Scientist: Let's start with the two chains. The target is a bacterial HEPN domain-containing protein, and the binder is a nanobody.

Target sequence: MNFFDTFQDDLKKQRYKKAAFELHQATERFYSCLLLVLTNYKPNTHNLKLLNSLSILQDERLAEVFPQDSKFQRRRFQLLKRAYVDARYSEHYQITEEELTWLAERVRDLQALTEELCLEKIESFER

Starting nanobody sequence: QVQLQESGGGLVQAGGSLRLSCAASGNLSSIPLMGWYRQAPGKEREFVAAILRSGGAWYADSVKGRFTISRDNAKNTVYLQMNSLKPEDTAVYYCASDARRYWGQGTQVTVSS

Co-folded model of the target and the binder:
Amino acid sequence: MNFFDTFQDDLKKQRYKKAAFELHQATERFYSCLLLVLTNYKPNTHNLKLLNSLSILQDERLAEVFPQDSKFQRRRFQLLKRAYVDARYSEHYQITEEELTWLAERVRDLQALTEELCLEKIESFER
Amino acid sequence: QVQLQESGGGLVQAGGSLRLSCAASGNLSSIPLMGWYRQAPGKEREFVAAILRSGGAWYADSVKGRFTISRDNAKNTVYLQMNSLKPEDTAVYYCASDARRYWGQGTQVTVSS
């Protein structure tokens, strides 16, 4: 996808805050598109915690994409959440290449799962 | 591009077991989601099972408790263990990846009564 190509370029150039913002925007888009397809409602929000929760209510498999069982996992999800504002405006926002790589894998998994769920919904109409 | 090749199909008596394999070209560990689908003659292709890179798996209601999907990233292979087979399981089984952009050629499973 174009998002991931841009992300990889920014990662190579060590533009970590920009890369984090790009992951946030991709995550928001995948959740919003899923919710639109499944419920005919596109949430008008940048809040990834809300989007995550609404999506899990639609399909519990989405809980596996951003696991939050450990402090490590919860802190990484928080870094992604904060990227919408803090990556652009906060000198205290810091994110490592390792953290970005881990989050990018989660966002790729989200893309794959949301695409599959959208296809399943569309196919339910094509009988 | 990912190339998928199924194997392990065949003729089996009802109540029997069969294990399907799906060999993936390239690095399976980079593929977020793999799935098994099946198509019986005169029917539409239907979902059987899927597995995430993380190992999370889910199943169609008709096979839940009888079929198990697994993946071995070191061998670049996804498996479908099919137990307690029924004549209704007779179909061509396909593995797929990347939101069904890539499909194998399929392997025939025939369950005789």

Scientist: How does the starting design sit?

Colleague: It lies against target helices, and all three of its loops take part. I number residues sequentially along each chain. In CDR1, binder Pro32 and Leu33 rest near target Ala112. In CDR2, binder Arg53 pairs with target Asp109 but sits close to target Arg106, a like charge, while binder Trp58 covers target Arg61 and Leu113. In CDR3, binder Arg100 forms salt bridges with target Glu116 and Glu123, and binder Arg101 with target Glu115. Binder Asp98 lies uncomfortably near that same Glu115. Plausible as they are, these structures and binding effects are all computed, not measured.

Scientist: The first candidate puts serine in place of Arg53 and proline in place of Ala99. What happens?

Colleague: The pair is predicted to be strongly deleterious, so the running best is still the starting design. Arg53 held a salt bridge to target Asp109, and Ala99 lay against target Glu115. With both mutations the model no longer settles on a reliable pose. Serine can't supply arginine's charge, which may contribute, but the two effects can't be separated.

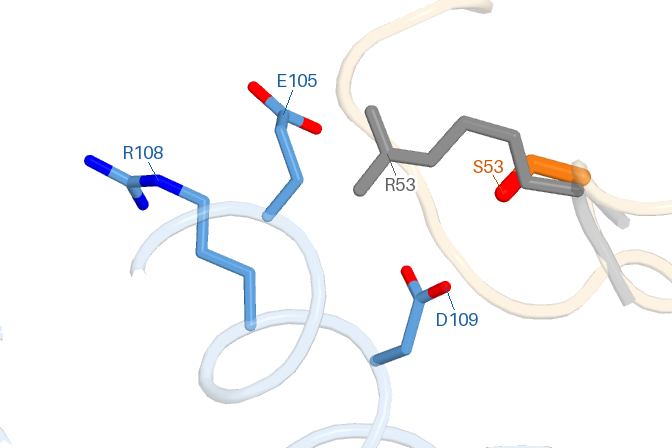
Serine in place of binder Arg53, laid onto the earlier pose, with the old side chain in gray, the new one in orange and target Glu105, Arg108 and Asp109 in blue. Only one of the repeated predictions is pictured each time, with dashes for its possible hydrogen bonds; the description keeps to bonds found in a majority of the models.

Scientist: Next, asparagine in place of Leu52 and histidine in place of Arg100?

Colleague: Predicted affinity falls sharply, and nothing is carried forward. Arg100 bridges target Glu116 and Glu123, whereas Leu52 only grazes target Glu64. Histidine is a weaker, less dependable positive charge, so it probably serves those two glutamates poorly. The binding pose becomes uncertain, and Leu52 may share the blame.

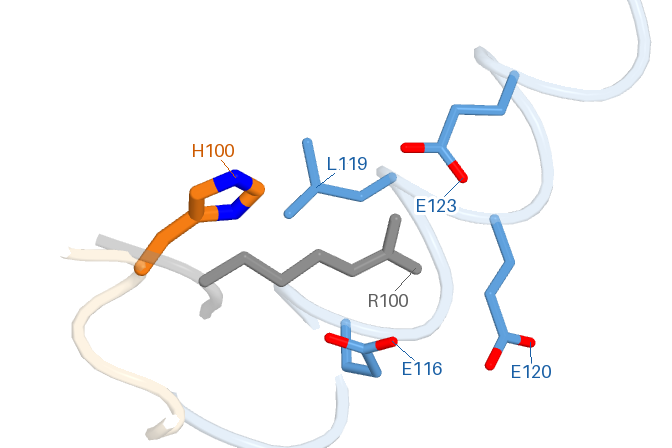
Histidine in place of binder Arg100, laid onto the earlier pose, near target Glu116, Leu119, Glu120 and Glu123.

Scientist: Then a triple candidate: alanine in place of Pro32, serine in place of Arg53, aspartate in place of Arg101.

Colleague: That is computed to be highly unfavorable, and the running best stands. Pro32 touched target Arg108, Asp109 and Ala112, while Arg53 and Arg101 paired with target Asp109 and Glu115. The model finds no dependable placement for the triple mutant. Aspartate would set a negative charge against Glu115, a likely source of repulsion, though the three mutations remain entangled.

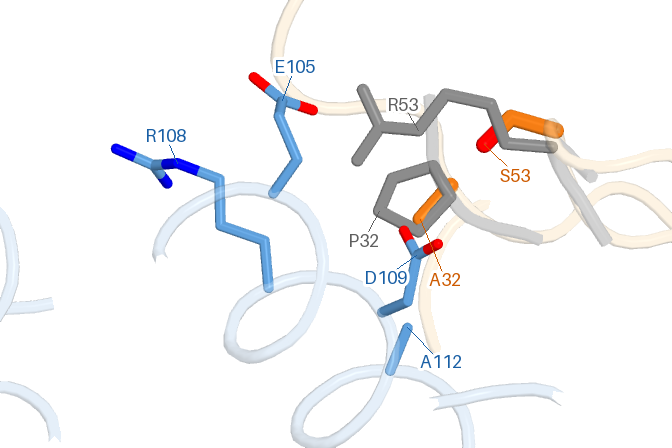
Alanine in place of binder Pro32 and serine in place of binder Arg53, laid onto the earlier pose, near target Glu105, Arg108, Asp109 and Ala112.

Scientist: What about histidine in place of Arg53 with isoleucine in place of Arg100?

Colleague: It is expected to hurt badly, and it is dropped. Arg53 loses its full charge beside target Asp109, and Arg100 loses all charge beside target Glu116 and Glu123. Isoleucine is greasy and can't form a salt bridge, which plausibly matters here. Again the pose can't be trusted, so neither mutation can be singled out.

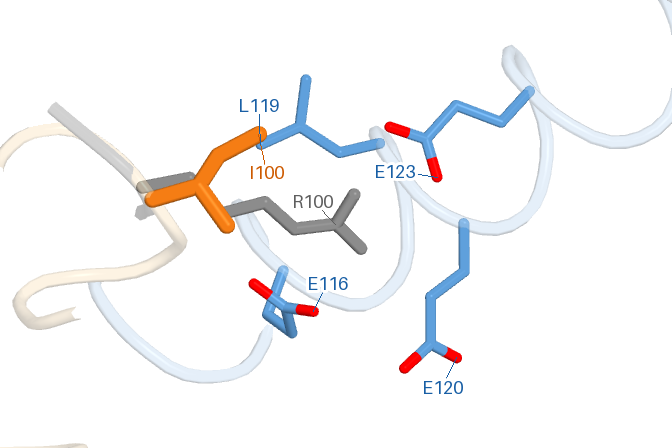
Isoleucine in place of binder Arg100, laid onto the earlier pose, near target Glu116, Leu119, Glu120 and Glu123.

Scientist: And serine in place of Arg53, proline in place of Ala99 and aspartate in place of Arg101, all together?

Colleague: Strongly deleterious, by prediction, and the starting design remains the running best. The salt bridges to target Asp109 and Glu115 both lose their arginine, and Ala99's contact with Glu115 is disturbed too. No stable arrangement emerges. Charge reversal at 101 is a reasonable suspect, but not an isolated one.

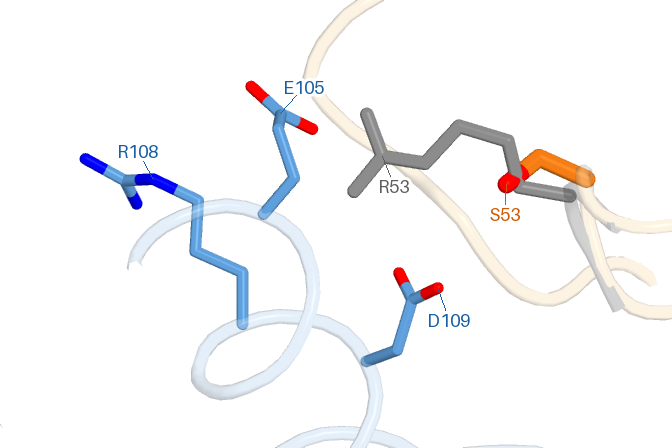
Serine in place of binder Arg53, laid onto the earlier pose, near target Glu105, Arg108 and Asp109.

Scientist: Can we see serine in place of Arg53 by itself?

Colleague: Alone, it is still predicted to be strongly deleterious, so Arg53 stays. This isolates the mutation, at least in the starting background. Serine removes the like charge near target Arg106, but also the salt bridge to target Asp109, and losing that pairing may be the costlier change. The model has no firm pose to confirm it.

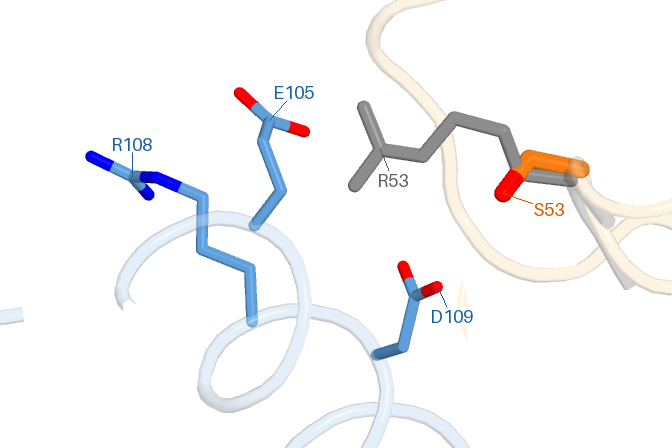
Serine alone in place of binder Arg53, laid onto the earlier pose, near target Glu105, Arg108 and Asp109.

Scientist: Now a small one: valine in place of Leu52.

Colleague: Small, yet predicted affinity drops a long way, and Leu52 is kept. The leucine makes only slight contact with target Glu64, and valine is merely a shorter greasy side chain. The listed contacts don't explain so large a fall, and the mutant's pose is too uncertain to help.

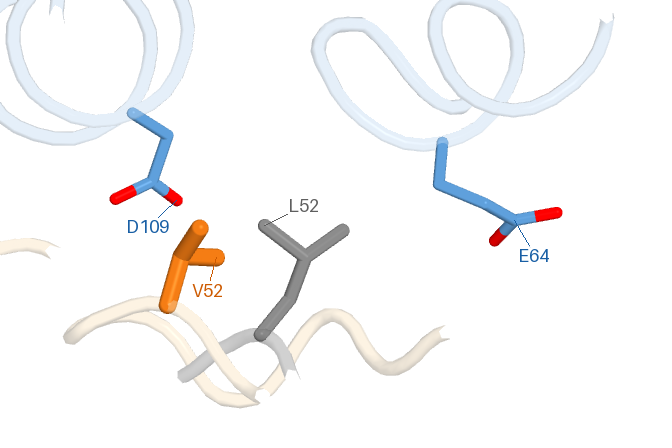
Valine in place of binder Leu52, near target Glu64 and Asp109.

Scientist: How about tyrosine in place of Leu33, leucine in place of Gly56 and histidine in place of Trp58?

Colleague: Together they are computed to be very unfavorable, and none is retained. Leu33 covers target Ala112 and Glu116, Trp58 covers target Arg61 and Leu113, and Gly56 only brushes target Glu64. Histidine offers less greasy surface than tryptophan, a possible loss against Leu113. The interface is no longer modelled with confidence, and three changes at once leave the cause open.

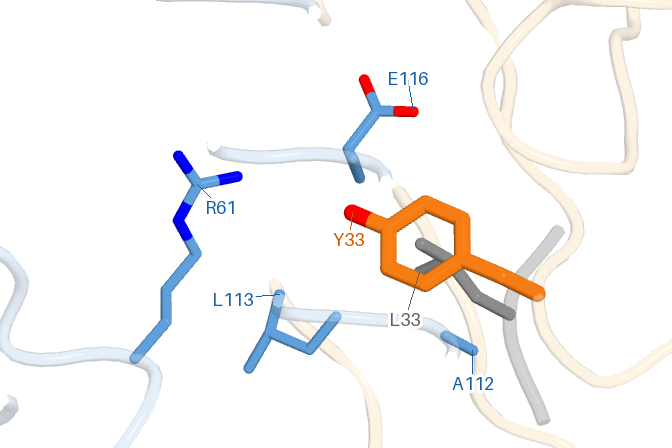
Tyrosine in place of binder Leu33, near target Arg61, Ala112, Leu113 and Glu116.

Scientist: Next, glycine in place of both Pro32 and Asp98?

Colleague: This one is expected to help, and both mutations are carried forward. Gly32 keeps only light contact with target Asp109 and Ala112, and Leu33 loses its contact with Ala112. Gly98 touches nothing steadily, but the negative charge near target Glu115 is gone, which probably relieves repulsion. Binder Arg53 also gains a backbone hydrogen bond to target Asp109, though it now lies against target Arg108, another like charge. The pair shares the credit.

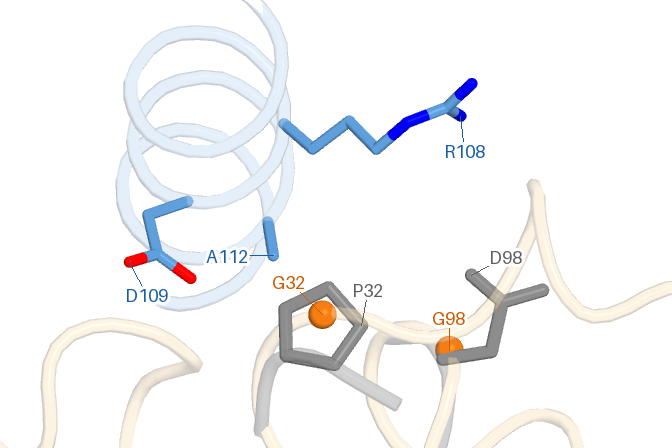
Glycine in place of binder Pro32 and binder Asp98, near target Arg108, Asp109 and Ala112.

Scientist: On that new background, glycine in place of Ser54?

Colleague: Predicted to be beneficial, and Gly54 joins the running best. Ser54 used its side chain to hydrogen-bond the backbone of target Glu64, and its own backbone to bond target Asp109. Glycine gives up the first and keeps the second. As a single mutation it earns the credit, but the contacts show a loss and no gain, so they don't explain the improvement.

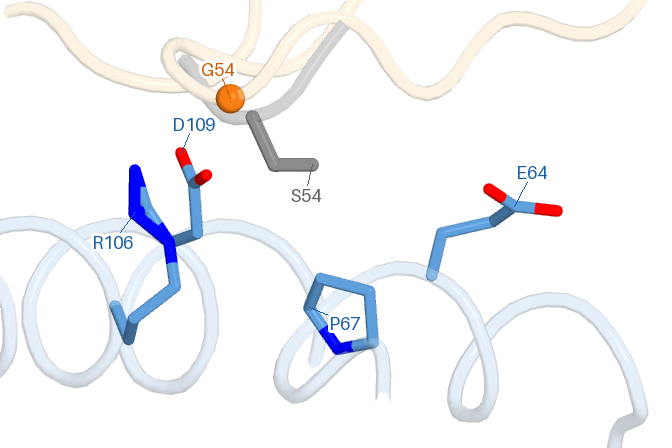
Glycine in place of binder Ser54, near target Glu64, Pro67, Arg106 and Asp109.

Scientist: Now alanine in place of Gly32, serine in place of Arg53 and glycine in place of Ala99. Serine at 53 again?

Colleague: Yes, and this time the candidate is computed to be favorable, so all three mutations are kept. In this background Arg53 paired with target Glu105 but crowded target Arg108. Ser53 keeps the backbone hydrogen bond to target Asp109 and adds one from its side chain, and shedding the like charge may help. Ala32 now rests on target Arg108, as does binder Leu28, and Leu33 regains target Ala112. Gly99 makes only faint contacts. The same serine failed in the starting design, so its value depends on its surroundings, and the credit belongs to the trio.

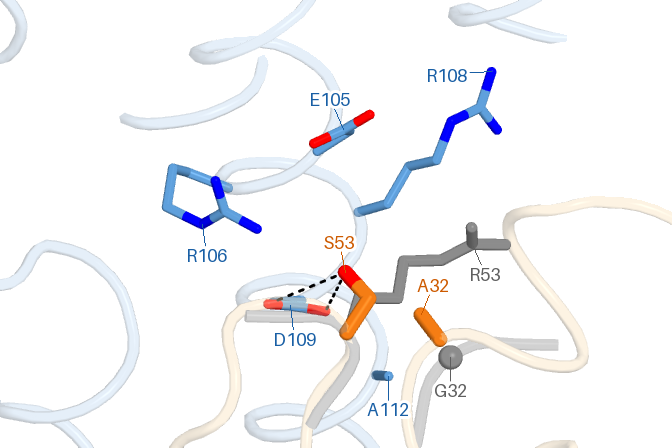
Serine in place of binder Arg53 and alanine in place of binder Gly32, near target Glu105, Arg106, Arg108, Asp109 and Ala112.

Scientist: If Gly99 touches so little, would tyrosine there fill the space?

Colleague: It does reach the target, but it is predicted to be strongly deleterious, and Gly99 stays. Tyr99 lies against target Glu116 and Leu119, while neighboring binder Arg101 loses its salt bridge to target Glu115. The likely reading is that a bulky aromatic side chain disturbs its neighbor, costing more than the new contact returns.

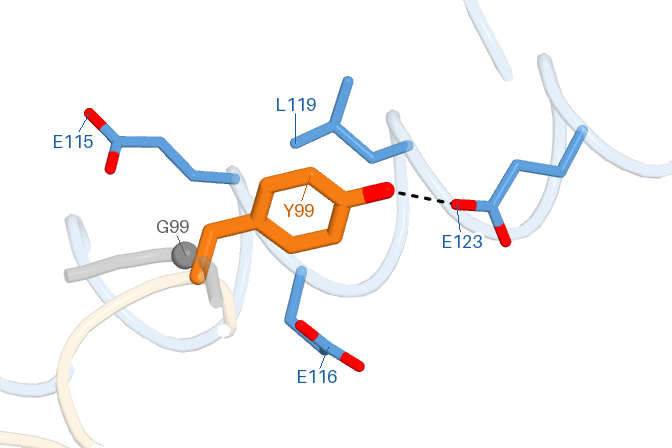
Tyrosine in place of binder Gly99, near target Glu115, Glu116, Leu119 and Glu123.

Scientist: Then arginine in place of Leu33, serine in place of Gly54 and aspartate in place of Arg101?

Colleague: Predicted affinity falls heavily, and the running best is unchanged. Arg33 gains a salt bridge to target Glu116 but gives up target Ala112. Ser54 recovers its hydrogen bond to the backbone of target Glu64. Asp101 has no steady contact where Arg101 had paired with target Glu115, as one would expect between two negative charges. The new contacts don't compensate, though no single mutation can be blamed.

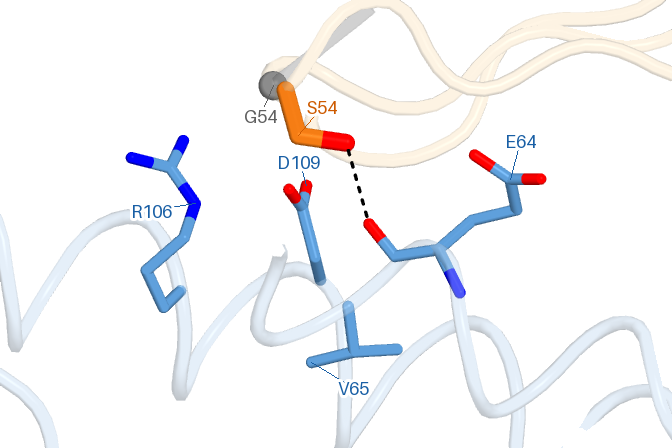
Serine in place of binder Gly54, near target Glu64, Val65, Arg106 and Asp109.

Scientist: What of alanine in place of Gly98 with serine in place of Arg100?

Colleague: It is expected to hurt a great deal, and neither is adopted. Ser100 is uncharged and makes no steady contact, so the salt bridges to target Glu116 and Glu123 vanish, and Arg101's bridge to target Glu115 goes too. Ala98 merely grazes Glu116. Lost charge pairing is the probable cause, with Ala98's part unknown.

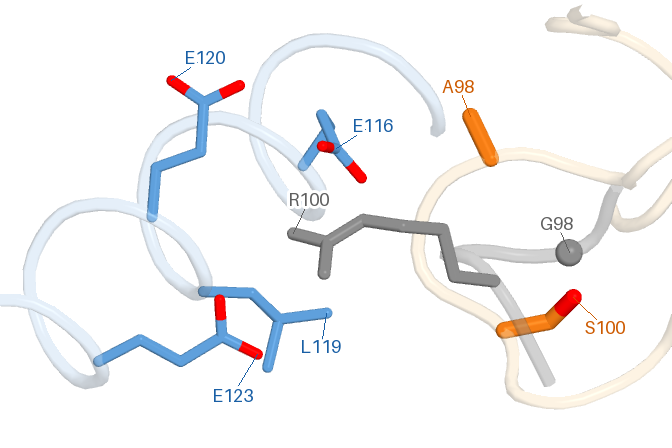
Serine in place of binder Arg100 and alanine in place of binder Gly98, near target Glu116, Leu119, Glu120 and Glu123.

Scientist: And glycine in place of Leu28?

Colleague: Predicted to be neutral, so the running best keeps its leucine. Leu28 lies against target Arg108, and glycine barely reaches it. That contact seems to contribute little, perhaps because a greasy side chain gains little from a charged one.

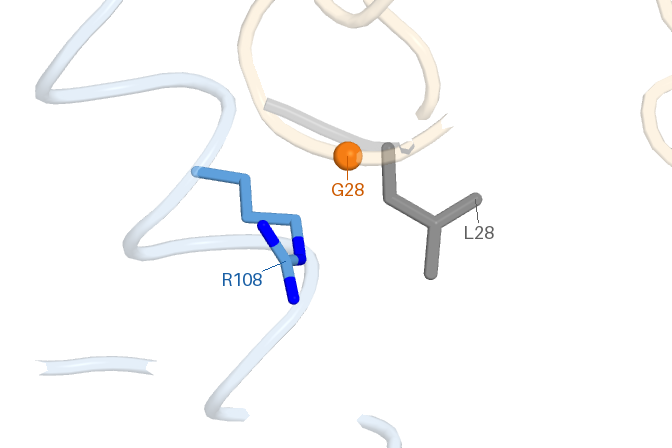
Glycine in place of binder Leu28, near target Arg108.

Scientist: Next, glutamine in place of Leu33 and arginine in place of Gly54?

Colleague: The combination is computed to be severely unfavorable and goes no further. Leu33 covers target Ala112 and Glu116, and Gly54 offers its backbone to target Asp109. Polar glutamine is probably a poor match for Ala112, but the pose is unreliable and Arg54 may be equally at fault.

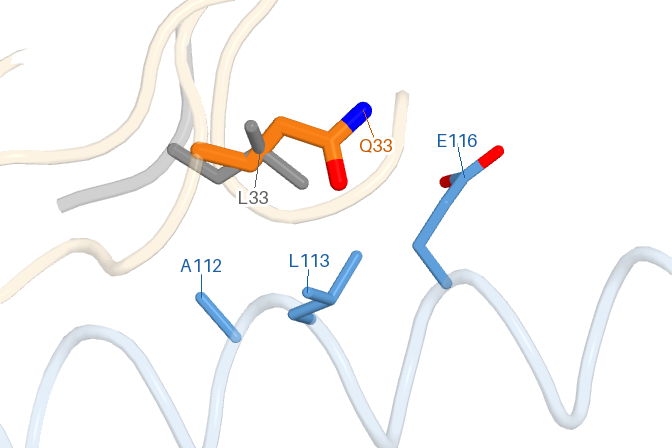
Glutamine in place of binder Leu33, laid onto the earlier pose, near target Ala112, Leu113 and Glu116.

Scientist: Isoleucine in place of Leu33, valine in place of Met34 and aspartate in place of Arg101?

Colleague: Also predicted to be strongly deleterious, leaving the running best as it was. Isoleucine is still greasy, and Met34 had no steady target contact. Asp101 again puts a negative charge where Arg101 met target Glu115, so it is the easiest suspect, but the model offers no clear pose and the three were never separated.

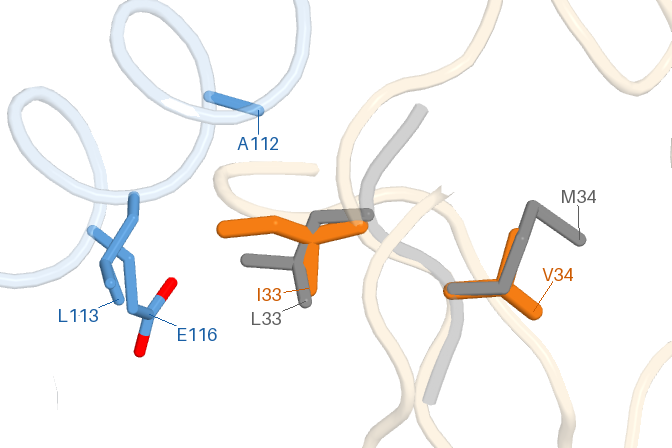
Isoleucine in place of binder Leu33 and valine in place of binder Met34, laid onto the earlier pose, near target Ala112, Leu113 and Glu116.

Scientist: So which design finishes best?

Colleague: The one carrying Ala32, Ser53, Gly54, Gly98 and Gly99, with predicted affinity far above the starting design's.

Final nanobody sequence: QVQLQESGGGLVQAGGSLRLSCAASGNLSSIALMGWYRQAPGKEREFVAAILSGGGAWYADSVKGRFTISRDNAKNTVYLQMNSLKPEDTAVYYCASGGRRYWGQGTQVTVSS

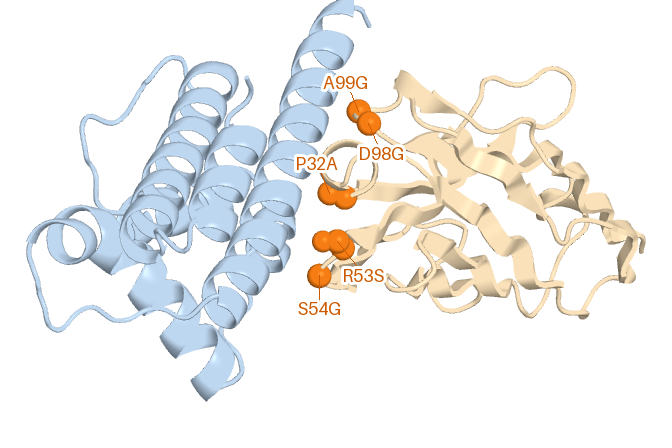
The whole final complex, with the target in pale blue, the binder in pale orange and the side chains that differ from the start as orange spheres.

Scientist: What does this target want from a binder, then?

Colleague: The predictions favor positive charge in CDR3, facing target Glu115, Glu116 and Glu123. Keep arginine at 100 and 101: every replacement tried fared badly, though always alongside other mutations. Keep their neighbors small and free of negative charge. Glycine at 98 and 99 came in with improved groups, and tyrosine at 99 fails on its own.

Scientist: And the other two loops?

Colleague: Near target Asp109, small residues at 53 and 54 are favored. Gly54 helps on its own, while Ser53 works only in the later background. Leucine at 52 looks important, since even valine is predicted to hurt. Leu33 and Trp58 supply greasy surface near target Ala112 and Leu113 and are best left alone, though their replacements were never tested singly. Ala32 suits the final background, and position 28 is forgiving. Above all, avoid acidic residues facing the glutamates, and retest a failed mutation once its surroundings change.